Designing an antibody against a copper-binding helical bundle

The target is a four-helix bundle copper-binding protein from Pseudomonadota: MTTTANPYQACIDACNACVIACNECFAGCLKEDDPKMMARCMALDVDCAAICSLSVGAMARNSEMAKHFCRLCSEICLACANECAHHQHDHCVRCAETCRACSKACLAMVN

The starting binder is an antibody Fv: VH: EVQLQESGTELVKPGASVKISCKASGYTSTKFFMHWVKQRPEQGLEWIGYIYVKSGLLKYNEKFKVKATLTADQSSSTAYMQLNSLTSEDSAVYFCKRNKKSNPGIEYWGQGTTLTVSS VL: DIELTQSPSSLSASLGGKVTITCKASQDISDEVGWYQHKPGKGPRLLIHYASSLAPGIPSRFRGSGSGRDYSFSISNLEGGDIATYYCLQHYDSYTFGGGTKLEIK

Computed backbone of the complex, before any changes:
């Protein structure tokens, strides 16, 4: 039995890390004292986690739609990263770094 | 209390490069974004970009993506901005800025670095 | 990509008076706007952030309001120390300053 590498595997790993980071960021933002400042960050965390999870499933199945999901995922992850980088909370910065990396990984899957 | 100290005033020739520094003191954490802002009397203020000093996470204003290069040195809590291929349009005062981690409504600004590009 | 149209570009007012400056965004920016005071030889000073919240140490005679695309900033009981250029800044997508408003006090 030979091991066959999934051509999406690096992007799958980046998206899974992004799902975790966005959910951790959402939970951290809920605990912050100024919800007005955190509202957009939290909204994008939800969207980013959702599209990353959808994209992982599509890539794992080698779905014909996988590259379409990766294009949208790249855009949403970049928006999430840019918004989270407005905040210096540890959970926001980790999320921004992870989402920026995920955006790049997803874009690389889209030619 | 955090203080930001920028490198001094520069007089340079067109076509040269310059590297402006901004050293954070009074608090040794590298977990902060350093922002750079260009000020010209007739054009006002323009945001150039930021760098997260600890990790090097970057964002540029697209207008400055070729002109400016942002770097940081974690060990000294110093951010740098290199400006390339200088022209008279680059003559300006350049500020660095960061926010207090515990209260983002508190900002620390450098004193400004005046760059004059002339022959 | 977000443009801020700041009005007026200059204005003159009397000591003790009140002035209002407006900032209109090219799209909804969800209150992600700050107001800055800039005096020559000094770095800008944050007065208002998230449209209406006073920065620490800023007196309440500075006030911000608005929502969506339309934001306002006012200074009441004008003092000589208020002579400066004032800027709005959006941080909804990237960072963009308005064109600035020069305030003179006669």
């Amino acid at each position: 039995m030979t091991t066959t590498a999934n051509p999406y595997q690096a992007c799958i790993d980046a998206c899974n890390a992004c799902v975790i980071a966005c959910n951790e960021c959402f939970a951290g933002c809920l605990k912050e004292d100024d919800p007005k400042m955190m509202a957009r960050c939290m909204a994008l965390d939800v969207d980013c986690a959702a599209i990353c999870s959808l994209s992982v499933g599509a890539m794992a199945r080698n779905s014909e739609m996988a590259k379409h999901f990766c294009r949208l995922c790249s855009e949403i992850c970049l928006a999430c990263a840019n918004e989270c980088a407005h905040h210096q909370h540890d959970h926001c910065v980790r999320c921004a770094e992870t989402c920026r990396a995920c955006s790049k990984a997803c874009l690389a899957m889209v030619n | 209390e955090v203080q930001l100290q920028e490198s001094g005033t520069e007089l340079v020739k067109p076509g040269a490069s310059v590297k402006i520094s901004c050293k954070a003191s009074g608090y040794t954490s590298t977990k902060f974004f350093m922002h750079w802002v260009k000020q010209r009397p007739e054009q006002g203020l323009e945001w150039i970009g930021y760098i997260y000093v600890k990790s090097g996470l970057l964002k540029y204003n697209e207008k400055f993506k070729v002109k400016a290069t942002l770097t940081a040195d974690q060990s000294s809590s110093t951010a740098y901005m290199q400006l390339n291929s200088l022209t008279s349009e680059d003559s300006a005062v350049y500020f660095c800025k960061r926010n207090k981690k515990s209260n983002p409504g508190i900002e620390y600004w450098g004193q400004g670095t005046t760059l004059t590009v002339s022959s | 990509d977000i443009e801020l149209t700041q009005s007026p570009s200059s204005l003159s007012a009397s000591l003790g008076g009140k002035v209002t400056i407006t900032c209109k965004a090219s799209q909804d920016i969800s209150d992600e706007v700050g107001w800055y005071q800039h005096k020559p030889g000094k770095g800008p000073r944050l007065l208002i952030h998230y449209a209406s919240s006073l920065a620490p140490g800023i007196p309440s005679r500075f006030r911000g309001s608005g929502s969506g695309r339309d934001y306002s900033f006012s200074i009441s009981n004008l003092e000589g120390g208020d002579i400066a250029t004032y800027y709005c800044l959006q941080h909804y997508d990237s960072y963009t300053f308005g064109g600035g408003t020069k305030l003179e006090i006669k």

The heavy chain faces the target's A85, the loop residue Q88, and a helical stretch carrying D90, V93, E97 and R100. The light chain faces K36, M37, R40, E83 and H86. Binder residues are prefixed H: or L:, target residues have no prefix, and numbering is sequential along each chain rather than by an antibody scheme. Every structure and effect here is computed, not measured. Each candidate is compared with the parent sequence, the best design so far.

Problem: How would you characterise the impact of H:Y52F (CDR-H2), L:E32Y (CDR-L1) and L:Y50W (CDR-L2) on the bound state?

Solution: The model predicts stabilisation, and this candidate becomes the parent sequence. L:E32 places a negative charge beside the negative E83, whereas tyrosine hydrogen bonds to E83 and lies against R40, E83 and H86. H:F52 still touches V93, and L:W50 keeps M37 but gives up a backbone hydrogen bond to K36. The L:H49 contact with M37 and the L:Y95 hydrogen bond to H86 also go. Relieving the repulsion is a plausible explanation, though no edit is tested alone.

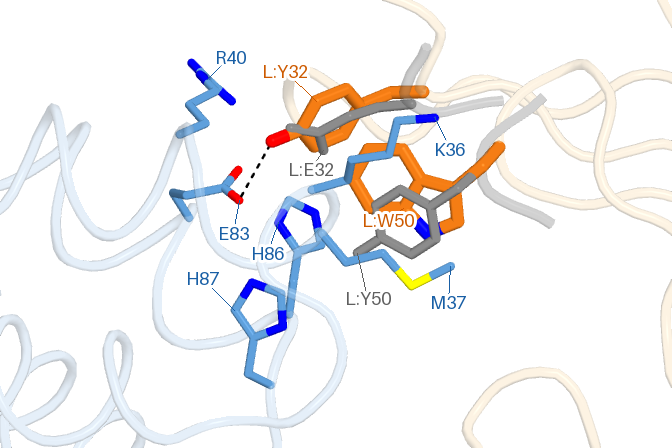
L:E32Y and L:Y50W near target M37, R40, E83 and H86, with old side chains gray, new ones orange and target residues blue. Throughout, dashed lines are the polar contacts of just the one model drawn; some don't hold up in repeat predictions, and the text doesn't count them.

Problem: Is binding to the target preserved with H:F52P, H:S55V and H:L57N, all in CDR-H2?

Solution: No, predicted binding falls sharply, and the parent sequence stays. There, H:F52 covers V93, H:S55 hydrogen bonds to E97, and H:L57 rests on E97 and R100. The candidate cannot be placed reliably, so its contacts are unknown. Valine lacks serine's hydroxyl and proline constrains the backbone, and either could matter.

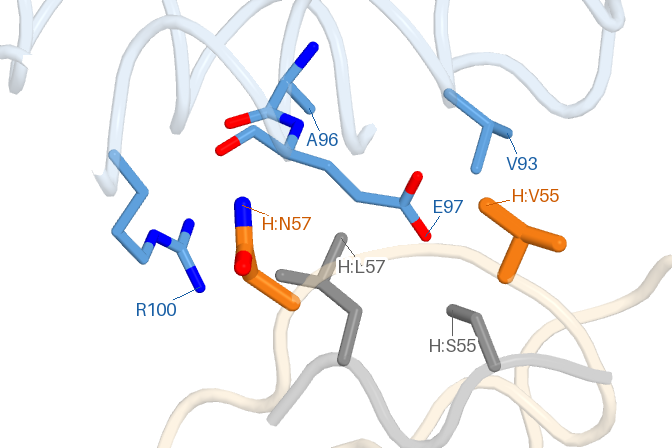
H:L57N and H:S55V laid onto the parent's pose, near target V93, E97 and R100.

Problem: How do H:F32P (CDR-H1), H:L57Y (CDR-H2) and L:H91Y (CDR-L3) change affinity for the target?

Solution: They probably lower it greatly, as modelled, and are dropped. In the parent sequence H:F32 only grazes Q88, H:L57 lies against E97 and R100, and L:H91 makes a backbone hydrogen bond to H86. No dependable pose emerges. Proline might distort CDR-H1, or the tyrosines might crowd their neighbours.

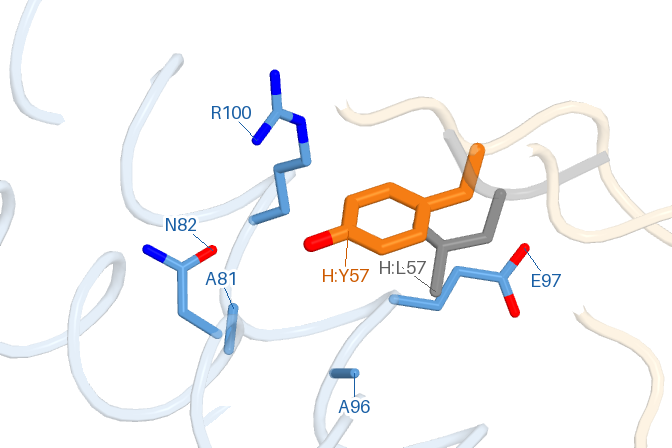
H:L57Y near target A96, E97 and R100.

Problem: What impact do H:F33H (CDR-H1), H:Y50Q (CDR-H2) and L:Y95S (CDR-L3) have on the bound state?

Solution: It is predicted to be strongly destabilised, so none is kept. In the parent sequence H:F33 nestles among A85, Q88 and V93, H:Y50 hydrogen bonds to R100, and L:Y95 leans on H86. Three smaller, more polar side chains may offer too little packing surface, but without a trustworthy pose we cannot tell which matters.

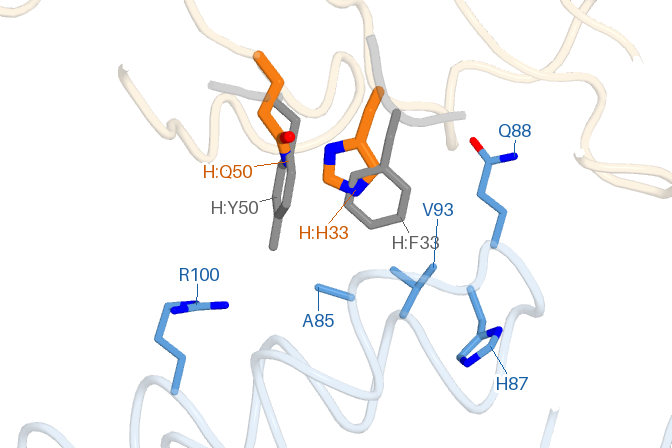
H:F33H and H:Y50Q near target A85, Q88, V93 and R100.

Problem: Is binding preserved in the H:Y50F variant, edited in CDR-H2?

Solution: No, the prediction is weaker binding, and tyrosine stays. Removing the hydroxyl removes the hydrogen bond to R100, leaving the ring against A85. Since this edit stands alone, it suggests that the hydroxyl is worth more than that nonpolar contact.

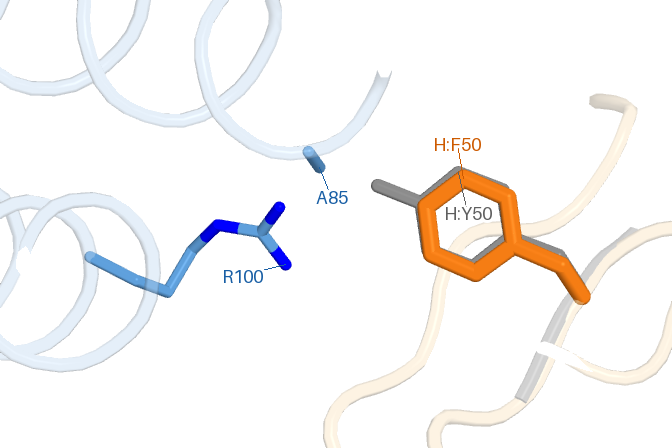
H:Y50F near target A85 and R100.

Problem: How do H:K31L (CDR-H1), H:K101N (CDR-H3) and L:Y95Q (CDR-L3) change affinity?

Solution: A steep drop is predicted, and the parent sequence stands. Both lysines form salt bridges with D90, which neutral replacements cannot do, and the tyrosine ring touches H86. The model finds no convincing placement. Lost charge pairing is a reasonable suspect, though it cannot be separated from the lost ring.

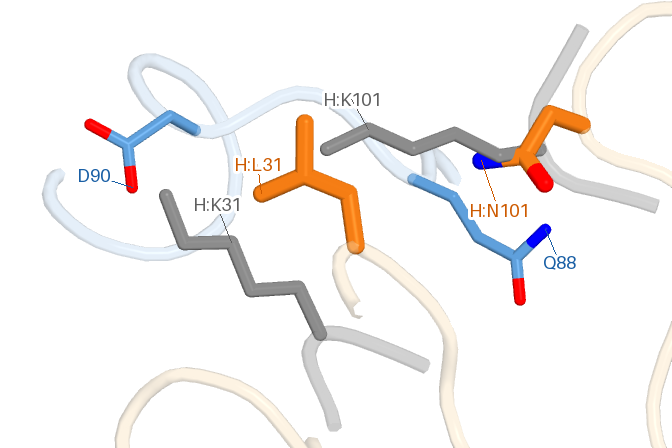
H:K31L and H:K101N near target Q88 and D90.

Problem: How would you characterise the impact of H:L57S and H:L58W (CDR-H2) with L:Y92W (CDR-L3) on the bound state?

Solution: The modelled bound state is destabilised, and the edits are set aside. H:S57 trades packing on E97 and R100 for a hydrogen bond to E97. H:W58 loses the backbone hydrogen bond to R100. L:W92 still touches R40 and reaches A79 and N82, its backbone bond moving from R40 to N82. The binder shifts, gaining a salt bridge from H:K54 to D90 but breaking the hydrogen bonds from H:Y50 to R100 and H:S55 to E97. The gains apparently fail to cover the losses.

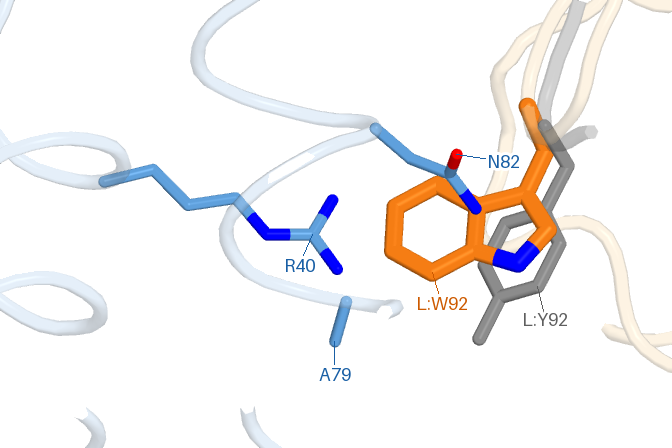
L:Y92W near target R40, A79 and N82, with the parent laid onto the candidate's pose.

Problem: Is binding preserved in the H:F52W variant, edited in CDR-H2?

Solution: No, computed binding is reduced, so phenylalanine remains. Tryptophan reaches Q88 and H89 as well as V93, but the binder moves. H:K54 again pairs with D90, while H:Y50 and H:L57 lose R100, H:S55 loses E97, and H:K59 comes near the like-charged R100. The larger ring seems to buy local contact at its neighbours' expense.

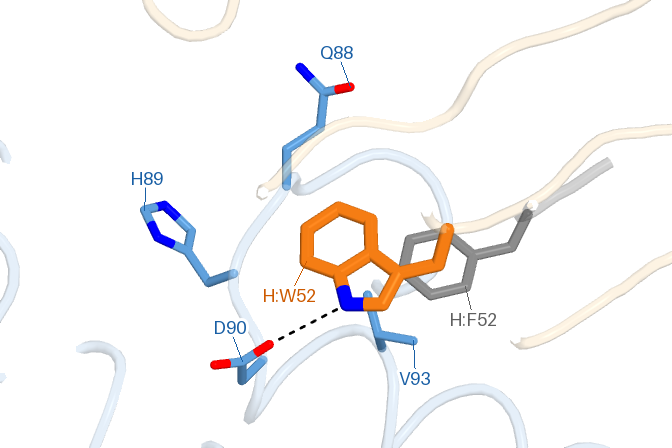
H:F52W near target Q88, H89 and V93.

Problem: How do H:F32Y (CDR-H1), H:L58T (CDR-H2) and L:W50Y (CDR-L2) change affinity?

Solution: The model expects much lower affinity, and we keep the parent sequence. There, H:F32 brushes Q88, H:L58 bonds to R100 through the backbone, and L:W50 covers M37. The candidate has no reliable pose, and these contacts do not explain why, especially as L:Y50 already contacts M37 in the starting design.

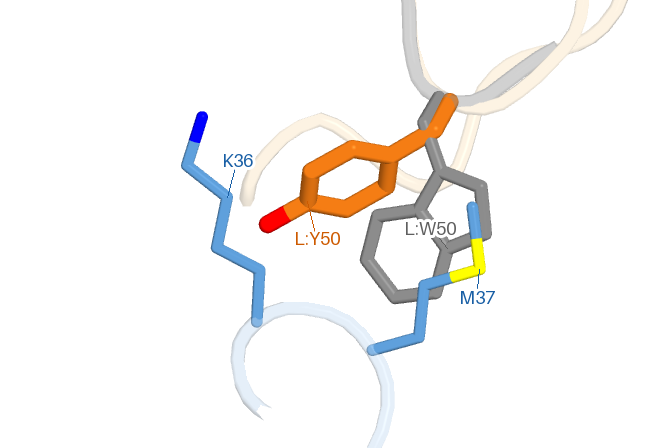
L:W50Y laid onto the parent's pose, near target K36 and M37.

Problem: What impact does L:H91L, in CDR-L3, have on the bound state?

Solution: It is predicted to be stabilised, and this candidate becomes the parent sequence. Histidine and leucine make the same backbone hydrogen bond to H86, so the contacts do not account for the gain. Leucine may support the loop better, but that is conjecture.

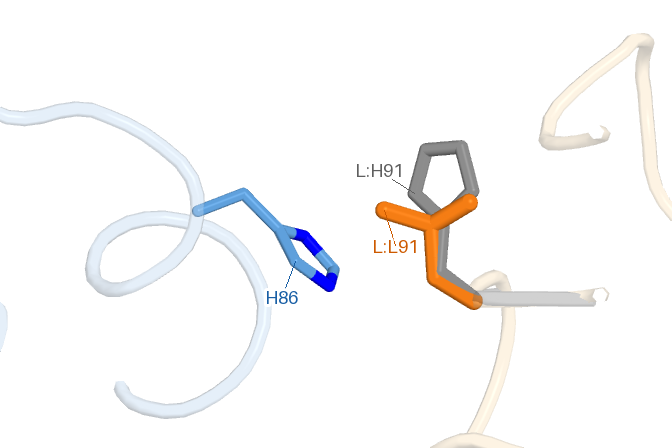
L:H91L near target H86.

Problem: Is binding preserved with H:L58Y and H:K59Y (CDR-H2) and L:W50L (CDR-L2)?

Solution: No, it is greatly reduced in the prediction, and the edits are discarded. In the parent sequence H:L58 has its backbone bond to R100, H:K59 lies along N82, and L:W50 touches M37 and H87. With the candidate's placement uncertain, added bulk in CDR-H2 and lost surface in CDR-L2 are both possible causes.

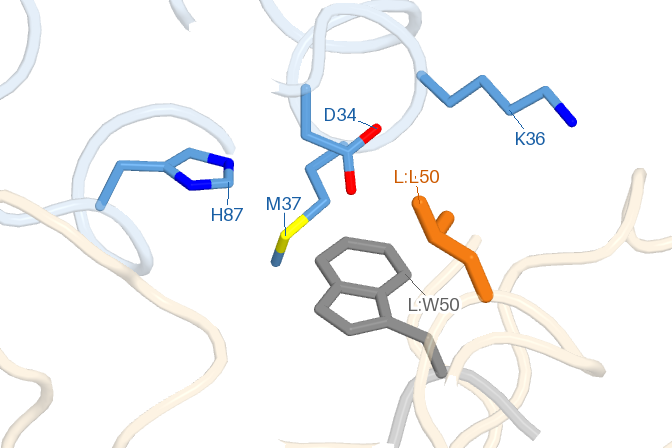
L:W50L near target M37 and H87.

Problem: How does H:F33L, in CDR-H1, change affinity?

Solution: It probably lowers it a great deal, by the model's account, so H:F33 stays. Phenylalanine packs against A85, Q88 and V93 and makes a backbone hydrogen bond to Q88, while leucine yields no credible pose. Both are hydrophobic, so the ring's size and flat shape seem to matter.

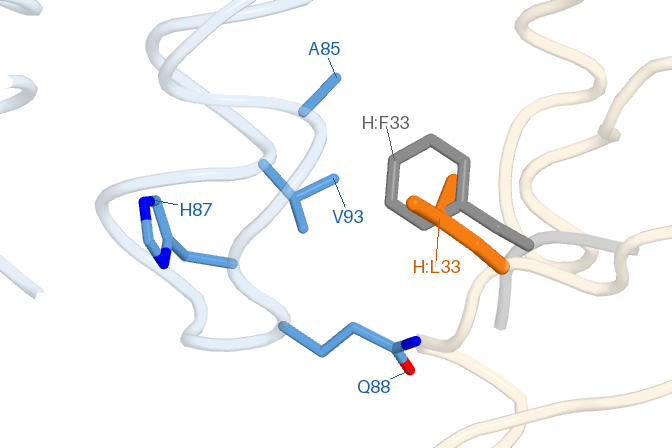
H:F33L near target A85, Q88 and V93.

Problem: How would you characterise the impact of H:K59R, in CDR-H2, on the bound state?

Solution: The model predicts severe destabilisation, and lysine is retained. Lysine rests on N82, whereas arginine sits against the positive R100. The binder shifts, adding contacts at Q88 and D90, but H:S55 loses E97 and both H:L57 and H:L58 lose R100. Repulsion from the longer side chain may push the loop away, despite the conserved charge.

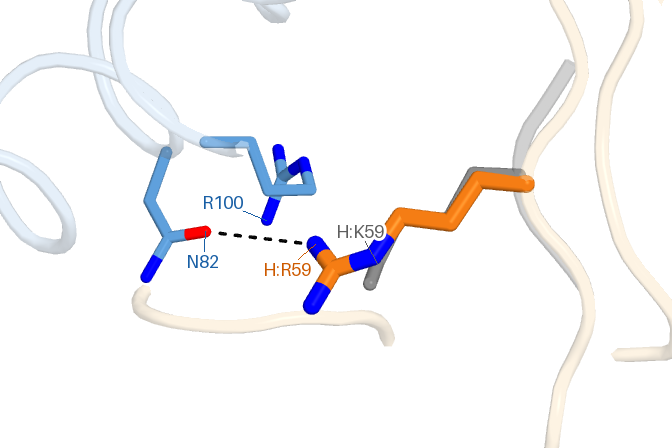
H:K59R near target N82 and R100, with the parent laid onto the candidate's pose.

Problem: Is binding preserved with H:F33I (CDR-H1), H:N99G (CDR-H3) and L:S53D (CDR-L2)?

Solution: No, predicted binding is far weaker, and the parent sequence is unchanged. There, H:F33 and H:N99 both make backbone hydrogen bonds to Q88, while L:S53 has no lasting contact. No pose can be trusted. Losing the ring fits the H:F33L result, though a flexible glycine or the added negative charge could contribute.

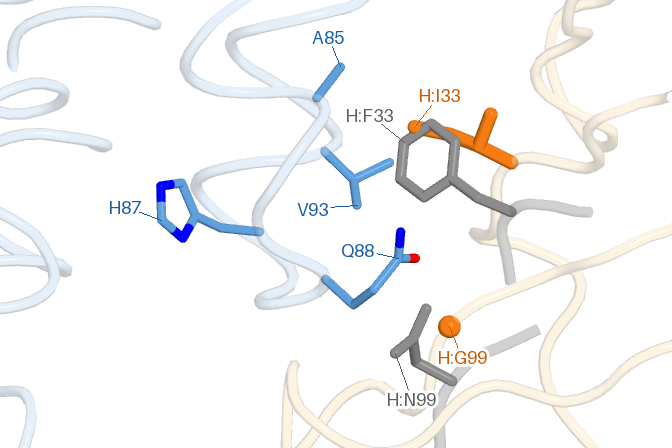
H:F33I and H:N99G near target A85, Q88 and V93.

Problem: How does L:S53R, in CDR-L2, change affinity?

Solution: It probably raises it, according to the model, and the edit is carried forward. Serine makes no consistent contact, whereas arginine reaches the loop residue D34 and forms a salt bridge. A long, positive side chain appears to suit this acidic edge of the site.

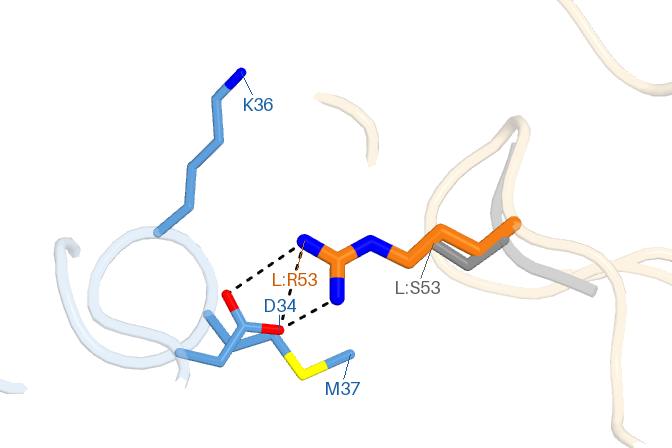
L:S53R near target D34, K36 and M37.

The best design combines H:Y52F, L:E32Y, L:Y50W, L:H91L and L:S53R. Its interface is confidently modelled, and it is predicted to bind far better than the start: VH: EVQLQESGTELVKPGASVKISCKASGYTSTKFFMHWVKQRPEQGLEWIGYIFVKSGLLKYNEKFKVKATLTADQSSSTAYMQLNSLTSEDSAVYFCKRNKKSNPGIEYWGQGTTLTVSS VL: DIELTQSPSSLSASLGGKVTITCKASQDISDYVGWYQHKPGKGPRLLIHWASRLAPGIPSRFRGSGSGRDYSFSISNLEGGDIATYYCLQLYDSYTFGGGTKLEIK

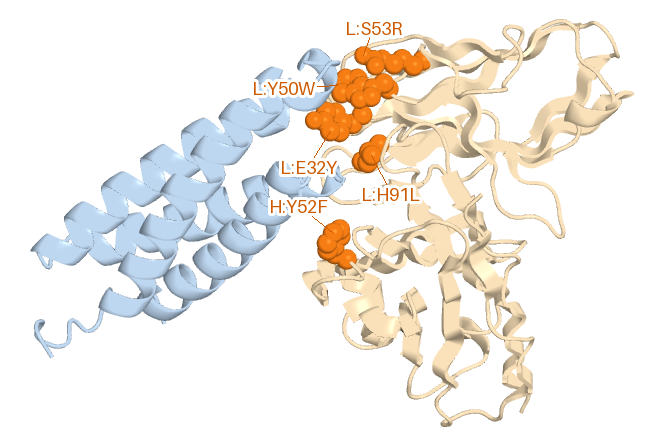
The whole final complex, with the target pale blue, the binder pale orange and side chains that differ from the start as orange spheres.

What does this target want from a binder? Single edits give the clearest evidence. The predictions favor phenylalanine at H:33 against A85, Q88 and V93, a tyrosine hydroxyl at H:50 for R100, phenylalanine over tryptophan at H:52, lysine over arginine at H:59, leucine over histidine at L:91, and arginine at L:53 to meet D34.

Combined edits give softer support to lysines at H:31 and H:101 for D90, serine at H:55 for E97, leucine at H:57 against E97 and R100, and aromatic rings at L:32, L:50, L:92 and L:95 over M37, R40 and H86. The predictions disfavor like charges beside R100 and probably E83, and extra bulk that pulls CDR-H2 off E97 and R100, even when it adds contacts elsewhere.